# Exploring an antibody interface with a clostridial DUF6483 protein

The target is a DUF6483 family protein from Clostridia, or possibly one domain of it. Its site is mostly helical and rich in charged residues, with hydrophobic patches between them.

Target sequence: MVVKINIYKSIGEVVRNMGKILLKNQDINLDTASSSDFIAIILKGLILQKEYNKAENILFDEIEKNKSDQMYKIALDFYEVLSEKSNEELLEGNFSKEEILQGLKDIEAIFNKR

Starting antibody Fv: VH: QVQLVQSGAEVKKPGASVKVSCKASGYTFTNHEINWVRQATGQGLEWMGWISPYTGHTGYAQKFQGRVTMTRNTSISTAYMELSSLRSEDTAVYYCARGLRSRALGSLPYWGQGTTVTVSS VL: QSVLTQPPSVSAAPGQKVTISCSGSSSNIGGFDVSWYQQLPGTAPKLLIYDDNKRPSGIPDRFSGSKSGTSATLGITGLQTGDEADYYCGTVDDADSLKVVFGGGTKLTVL

The two are predicted to dock like this:
């Protein structure tokens, strides 16, 4: 029924497609990638699909499990990428600049207590 | 218009289980978490846990860990909360509530009408 | 046993102002946004205040919220008999893991 939602049933397919995006930047070597690197790949792929709410949901689910410095950097990068988008583009994904600001506030609260 | 409609009242014996449903409408079900909150007569609000309808991931309050299971069926926009090994102190009104944002945990702008669960011997 | 402490009751006359306090810690109010809920008898809670001091559509401006340090305050001016209700503060707590916590509730009586 909804093909895009089934992406998580085939993690290998998601990682292959999103890995091409990250390999353009050459910031991540997939042979040595950590679990946090795979989360970053998933988030960038969801952003390209304008699934901003789903990306944010996954981001915070992962932060609950793993409050590492690497996850903090991934969270900041996520909101930085979204902040570069226009209000119109964010609205197409049912998102807003206000949600970006509140998300960043929550990230600071979560990680500043560590 | 966001609505959360819950299943009807339940009467259970100690040791049984109860499963409460919460059907959502008026928004994209997978974009917002569902929280479960209960309230015993004359008592305050007690948070039980949440579920992300998109991922199916859950976070449970420690008090309920091991007795509560939260699930959902995205095809019918419905969340479920099941509480097992019921005791008389589980007698309460059970609410589902939708979070404000797509991320876990936050303010709860939308509430279901509540489901009364009575546990009596 | 509420992590957030509220007075059990407050009262004031119609037309007066009342405040309801909510005392927490750095793991909750000190780091996360506070919300306030009104619960009329026999009804589900209703969100009055979110993000410390913002009102949802339809909530009159005589309801206000504020936060200082690890304490939050709900203010209600121009009290009406219809404001008789239980009031709860709520926020995120991260002492162990991320969770939602509520205050124990405050019964407002309008005399």
């Amino acid at each position: 029924m909804v093909v895009k939602i089934n992406i998580y049933k085939s993690i290998g397919e998601v990682v292959r497609n999103m890995g091409k995006i990250l390999l353009k930047n050459q910031d991540i070597n997939l042979d040595t990638a950590s679990s946090s690197d795979f989360i970053a790949i998933i988030l960038k792929g969801l952003i390209l699909q304008k699934e901003y709410n789903k990306a944010e949901n996954i981001l915070f689910d992962e932060i609950e499990k793993n409050k590492s410095d690497q996850m903090y950097k991934i969270a900041l990068d996520f909101y930085e990428v979204l902040s570069e988008k226009s209000n119109e583009e964010l609205l197409e994904g049912n998102f807003s600049k206000e949600e970006i600001l509140q998300g960043l506030k929550d990230i600071e609260a979560i990680f500043n207590k560590r | 218009q966001v609505q959360l409609v819950q299943s009807g009242a339940e009467v259970k014996k100690p040791g049984a289980s109860v499963k409460v449903s919460c059907k959502a409408s008026g928004y994209t079900f997978t974009n917002h978490e569902i929280n479960w909150v209960r309230q015993a007569t004359g008592q305050g609000l007690e948070w039980m846990g949440w579920i992300s309808p998109y991922t199916g991931h859950t976070g449970y309050a420690q008090k309920f860990q091991g007795r509560v299971t939260m699930t959902r069926n995205t095809s019918i926009s419905t969340a479920y909360m099941e509480l097992s090994s019921l005791r008389s102190e589980d007698t309460a009104v059970y609410y589902c509530a939708r979070g404000l944002r797509s991320r876990a945990l936050g303010s709860l702008p939308y509430w279901g009408q509540g489901t009364t669960v009575t546990v009596s011997s | 046993q509420s992590v957030l402490t509220q007075p059990p009751s407050v009262s004031a006359a119609p037309g007066q102002k009342v405040t309801i306090s909510c005392s927490g810690s750095s793991s909750n109010i000190g780091g996360f946004d506070v919300s306030w809920y009104q619960q009329l008898p026999g009804t589900a809670p209703k969100l009055l205040i979110y993000d410390d001091n913002k009102r949802p559509s339809g909530i009159p401006d005589r309801f206000s919220g504020s936060k200082s340090g690890t304490s939050a305050t709900l203010g209600i001016t121009g009290l009406q008999t219809g404001d008789e209700a239980d009031y709860y503060c709520g926020t995120v707590d991260d002492a162990d893991s991320l969770k939602v916590v509520f205050g124990g509730g405050t019964k407002l009586t309008v005399l």

Numbering runs sequentially along each chain. Binder residues are marked VH or VL, and unmarked residues are the target's. Every structure, and every verdict on whether a swap strengthens, weakens or preserves binding, is computed rather than measured.

## Round 1: VH S52N

VH Ser52, in CDR-H2, hydrogen-bonds to Asn57. Under this variant, interaction with the target is predicted to be strongly favoured, and it becomes the incumbent, the design that later swaps build on.

VH Asn52 keeps that bond and adds another to Asp61, probably because its longer amide can bridge these neighbours on the helix.

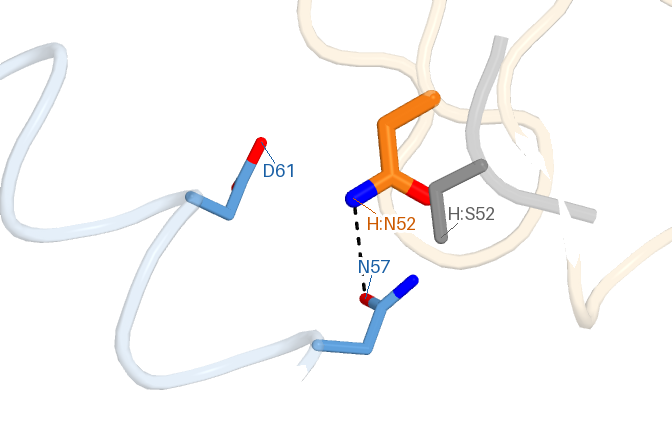
VH S52N beside Asn57 and Asp61, with the old side chain gray, the new one orange and target residues blue. These views use one predicted model apiece and draw its polar contacts as dashes; only those that persist from model to model count as bonds in the text.

## Round 2: VH R101W, VL F32Y, VL D52E

VH Arg101 (CDR-H3) forms a salt bridge with Glu99, VL Phe32 (CDR-L1) rests against Ala109 and Ile110, and VL Asp52 (CDR-L2) pairs with Lys105. Following these swaps, predicted binding is greatly reduced.

No reliable pose emerges. Losing the arginine's charge may matter, but the swaps cannot be judged separately.

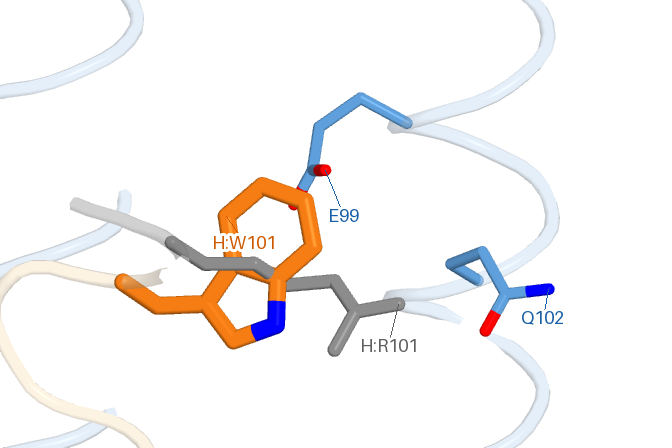
VH R101W laid onto the incumbent's pose, near Glu99 and Gln102.

## Round 3: VH E33N

VH Glu33 (CDR-H1) lies near the like charges of Asp61 and Glu64. Given this swap, the binder is expected to bind worse.

VH Asn33 hydrogen-bonds to Asp61, but the pose shifts, breaking the bonds from VH Asn52 to Asn57 and VH Thr55 to Asp61. Those losses may outweigh the relief from repulsion.

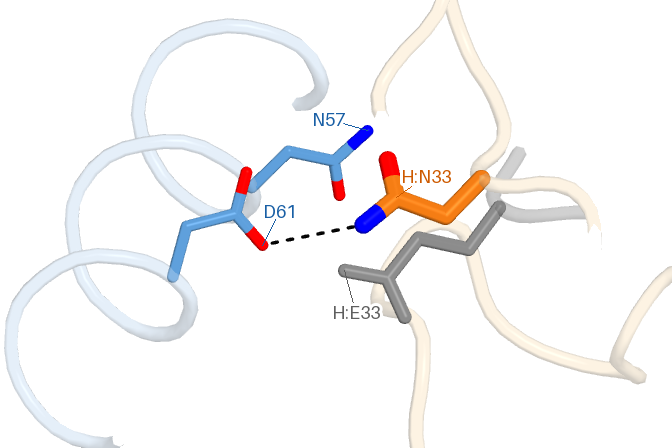
VH E33N near Asn57 and Asp61, with the old binder laid onto the new pose.

## Round 4: VH Y54R, H57V, L105W

In CDR-H2, VH Tyr54 lies against Lys54, Asn57 and Ile58, while VH His57 hydrogen-bonds to Asp61 and touches Lys65. VH Leu105 (CDR-H3) contacts Phe60, Asp106 and Ile110. Under this variant, the modelled interaction is heavily disfavoured.

The binder cannot be placed with confidence. Arginine beside Lys54 and crowding by tryptophan are both possible causes.

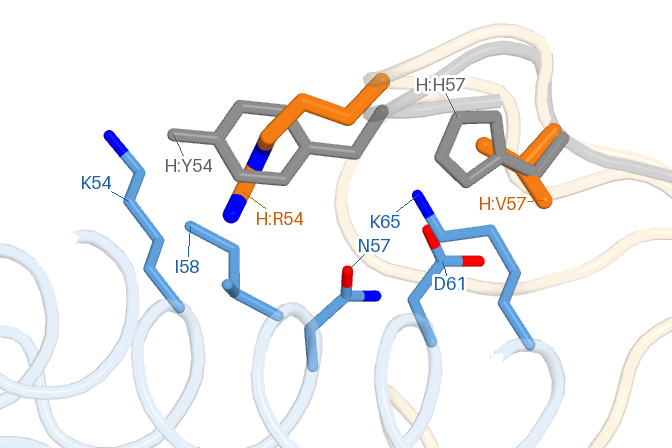
VH Y54R and H57V laid onto the incumbent's pose, near Lys54, Ile58, Asp61 and Lys65.

## Round 5: VH H57D, R103Y, L105P

VH His57 and Leu105 make the contacts just described. VH Arg103 (CDR-H3) leans on Phe60 and forms salt bridges with Glu56, Glu99 and Asp106. Following these swaps, computed binding falls sharply.

The pose is uncertain. Tyrosine cannot form the arginine's salt bridges, and proline may distort the loop, though neither effect is isolated.

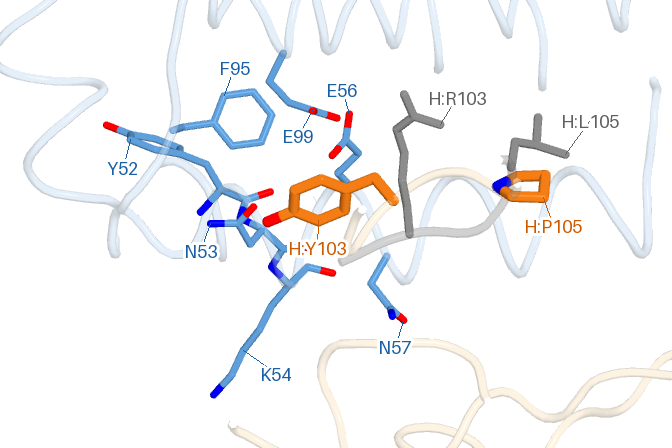
VH R103Y and L105P laid onto the incumbent's pose, near Glu56, Asn57 and Glu99.

## Round 6: VL F32W

VL Phe32 covers the hydrophobic Ala109 and Ile110. With tryptophan here, the binder is predicted to bind far worse.

VL Trp32 keeps those contacts and reaches Asp106, but VH Leu105 loses touch with Asp106, and VH Asn52 loses its bond to Asp61. The larger ring may disturb the fit across the interface.

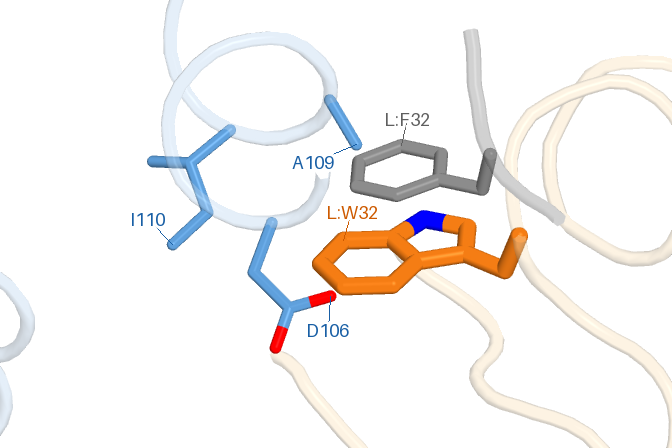
VL F32W beside Asp106, Ala109 and Ile110.

## Round 7: VH N52Q

VH Asn52 hydrogen-bonds to Asn57 and Asp61. Under this variant, interaction is predicted to be strongly disfavoured.

VH Gln52 holds Asn57 but misses Asp61. The pose shifts, and the VH Ser102 backbone loses its bond to Asn57. The amide is the same, so the extra length is the likely problem.

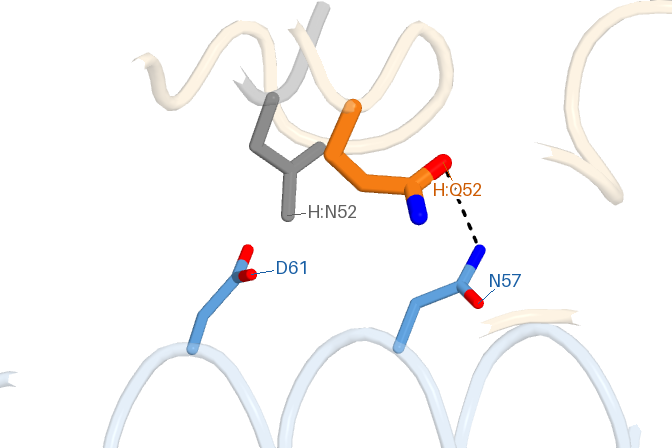
VH N52Q beside Asn57 and Asp61.

## Round 8: VL A95N

VL Ala95 (CDR-L3) has no lasting contact with the target. Following the swap, predicted binding is essentially unaltered, and the incumbent stays.

Asparagine finds no consistent partner either, which probably explains the indifference.

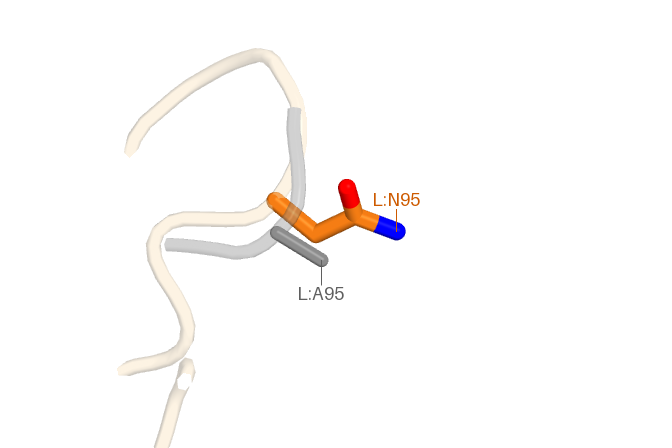
VL A95N, with no target residue near enough to draw.

## Round 9: VL F32D, D33S, D94N

VL Phe32 sits on Ala109 and Ile110, VL Asp33 pairs with Lys105, and VL Asp94 (CDR-L3) pairs with Lys67 and Lys113. Given these swaps, the binder is expected to bind much worse.

There is no dependable pose to inspect. Giving up hydrophobic packing and salt bridges together plausibly loosens VL's hold.

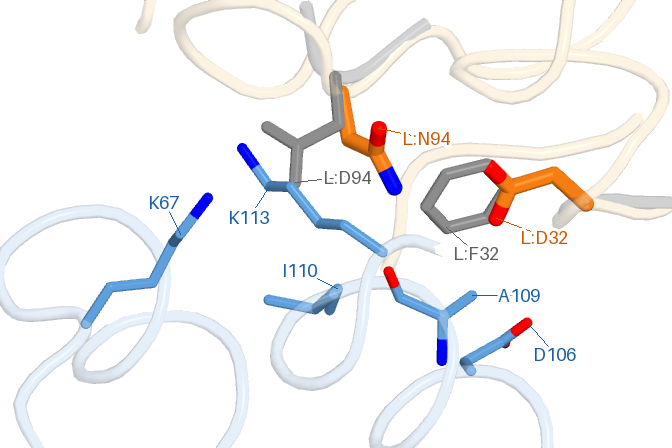
VL D94N and F32D laid onto the incumbent's pose, near Lys67, Ala109, Ile110 and Lys113.

## Round 10: VH N31Y, VH S102D, VL A95G

VH Asn31 (CDR-H1) only grazes Asn57, and VL Ala95 has no regular partner. VH Ser102 (CDR-H3) hydrogen-bonds to Asn53 and, through its backbone, Asn57. Under this variant, the computed interaction is strongly disfavoured.

The complex does not settle into a clear arrangement. Repulsion between VH Asp102 and Glu56 is one untested explanation.

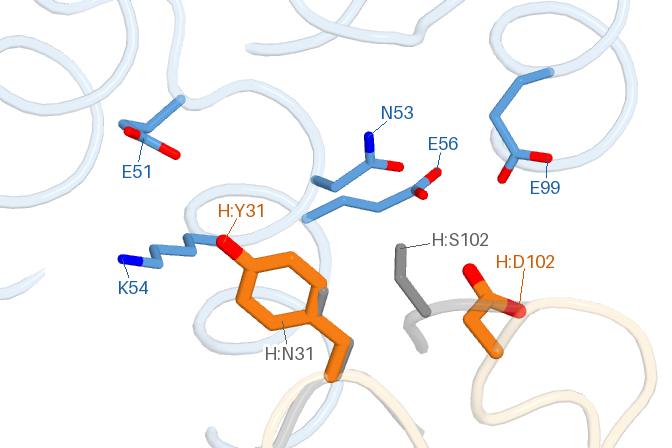
VH S102D and N31Y laid onto the incumbent's pose, near Asn53, Lys54 and Glu56.

## Round 11: VH S102G

VH Ser102 nestles against Asn53 and hydrogen-bonds to it. Following the swap, predicted binding is reduced.

Glycine keeps the backbone bond to Asn57 but loses Asn53, suggesting that the small hydroxyl side chain does useful work.

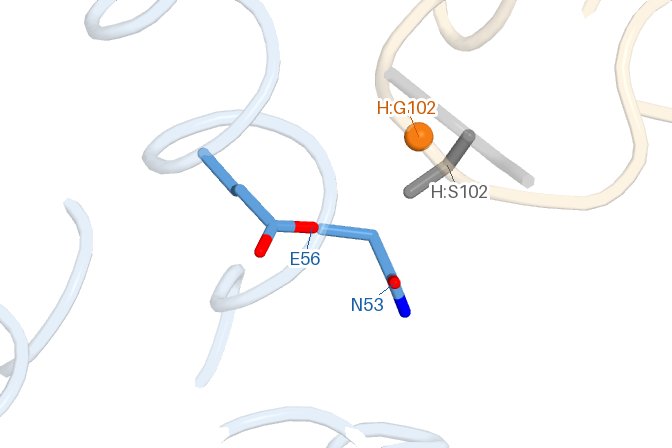
VH S102G beside Asn53 and Glu56.

## Round 12: VH N31D, H57D, L105R

VH Asn31 brushes Asn57, VH His57 contacts Asp61 and Lys65, and VH Leu105 lies against Phe60, Asp106 and Ile110. Given these swaps, the binder is predicted to bind better, and they join VH S52N in the new incumbent.

The pose shifts. VH Asp31 forms a salt bridge with Lys54, VH Asp57 with Lys65, and VH Arg105 with Asp61 and Glu64. Matching charges probably outweighs placing the new aspartates near Glu51 and Asp61, and losing the bond from VH Asn52 to Asn57. No single swap can take the credit: VH H57D also appears in round 5, in different company and with a very different result.

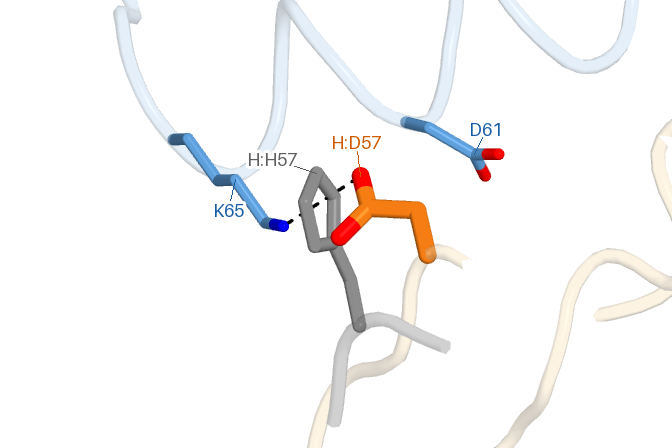
VH H57D beside Asp61 and Lys65.

## Round 13: VH S102Y, VH R105Y, VL L98K

VH Ser102 now bonds to Asn53 and Glu56, VH Arg105 pairs with Asp61 and Glu64, and VL Leu98 (CDR-L3) touches Glu64 and Ile110. Under this variant, interaction is predicted to be heavily disfavoured.

No trustworthy pose results. Crowding in CDR-H3 and the missing arginine charge may both contribute.

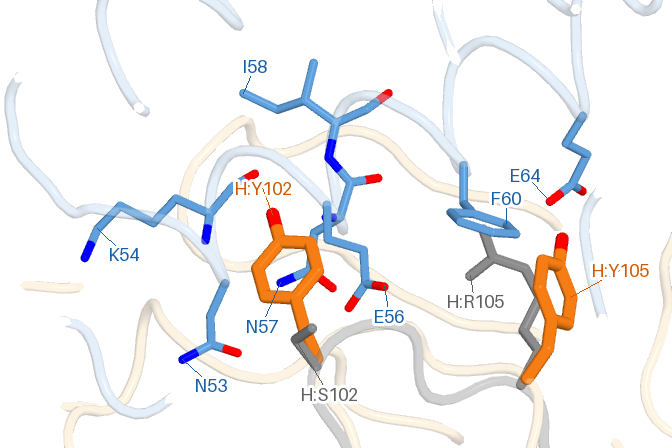
VH S102Y and R105Y laid onto the incumbent's pose, near Asn53, Glu56, Phe60 and Glu64.

## Round 14: VH N52K, VH R103W, VL D94Q

VH Asn52 bonds to Asp61. VH Arg103 lies along Glu56 and Phe60 and pairs with Asp106, while VL Asp94 now only skims Lys67, Ala109 and Ile110. Following these swaps, modelled binding is greatly reduced.

VH Lys52 pairs with Asp61, VH Trp103 touches Phe60 and bonds to Glu64, and VL Gln94 bonds to the Ile110 backbone. These contacts may not repay the lost salt bridge to Asp106, although the cause is not isolated.

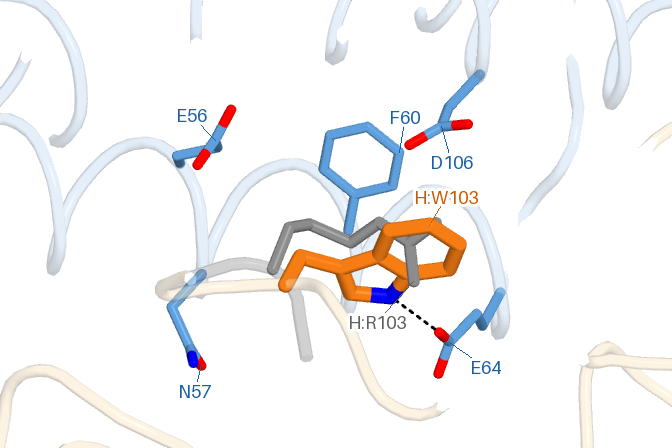
VH R103W among Glu56, Phe60, Glu64 and Asp106.

## Round 15: VH E33R

VH Glu33 rests on Asn57, close to the like charge of Asp61. Given arginine, the binder is expected to bind about as well, and the incumbent stays.

VH Arg33 forms salt bridges with Asp61 and Glu64, while VH Trp50 loses its packing against Glu64. VH Arg105 already engages these acids, so more positive charge may add little.

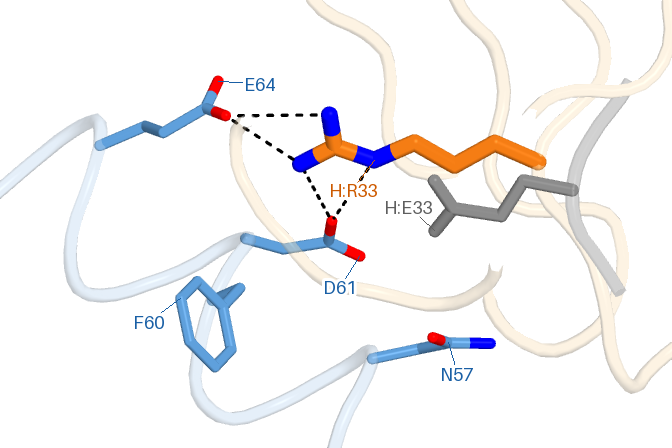
VH E33R near Asn57, Phe60, Asp61 and Glu64.

## What the predictions favour

The best design comes from round 12. It carries VH N31D, S52N, H57D and L105R, and is predicted to bind far better than the start, with a confidently modelled interface.

Final design: VH: QVQLVQSGAEVKKPGASVKVSCKASGYTFTDHEINWVRQATGQGLEWMGWINPYTGDTGYAQKFQGRVTMTRNTSISTAYMELSSLRSEDTAVYYCARGLRSRARGSLPYWGQGTTVTVSS VL: QSVLTQPPSVSAAPGQKVTISCSGSSSNIGGFDVSWYQQLPGTAPKLLIYDDNKRPSGIPDRFSGSKSGTSATLGITGLQTGDEADYYCGTVDDADSLKVVFGGGTKLTVL

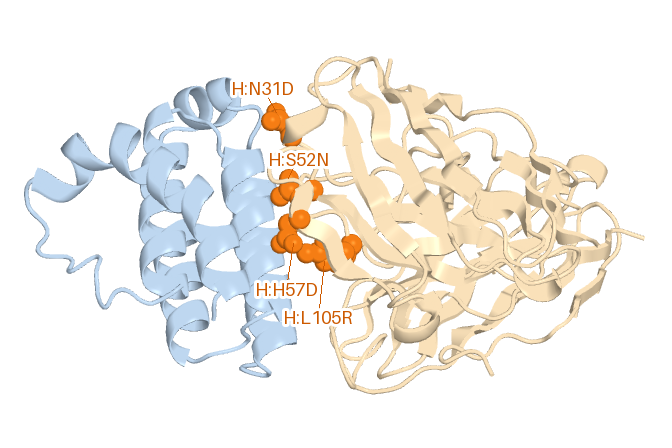
The final complex, with the target pale blue, the binder pale orange and side chains that differ from the start as orange spheres.

The predictions favour polar side chains of suitable reach: asparagine at VH 52 for Asp61, and serine at VH 102 for Asn53 and Glu56. They also favour local charge matching, with aspartates at VH 31 and 57 facing lysines and arginine at VH 105 facing Asp61 and Glu64, a combination supported only as a set. Phenylalanine at VL 32 suits the patch at Ala109 and Ile110.

VH Arg101, VH Arg103 and VL Asp33 supply further salt bridges and seem worth keeping, though each is changed only alongside other swaps. VH 33 tolerates arginine, and VL 95 asparagine. The predictions argue against glutamine at VH 52, asparagine at VH 33, glycine at VH 102, tryptophan at VL 32 and, less certainly, bulky aromatics in CDR-H3.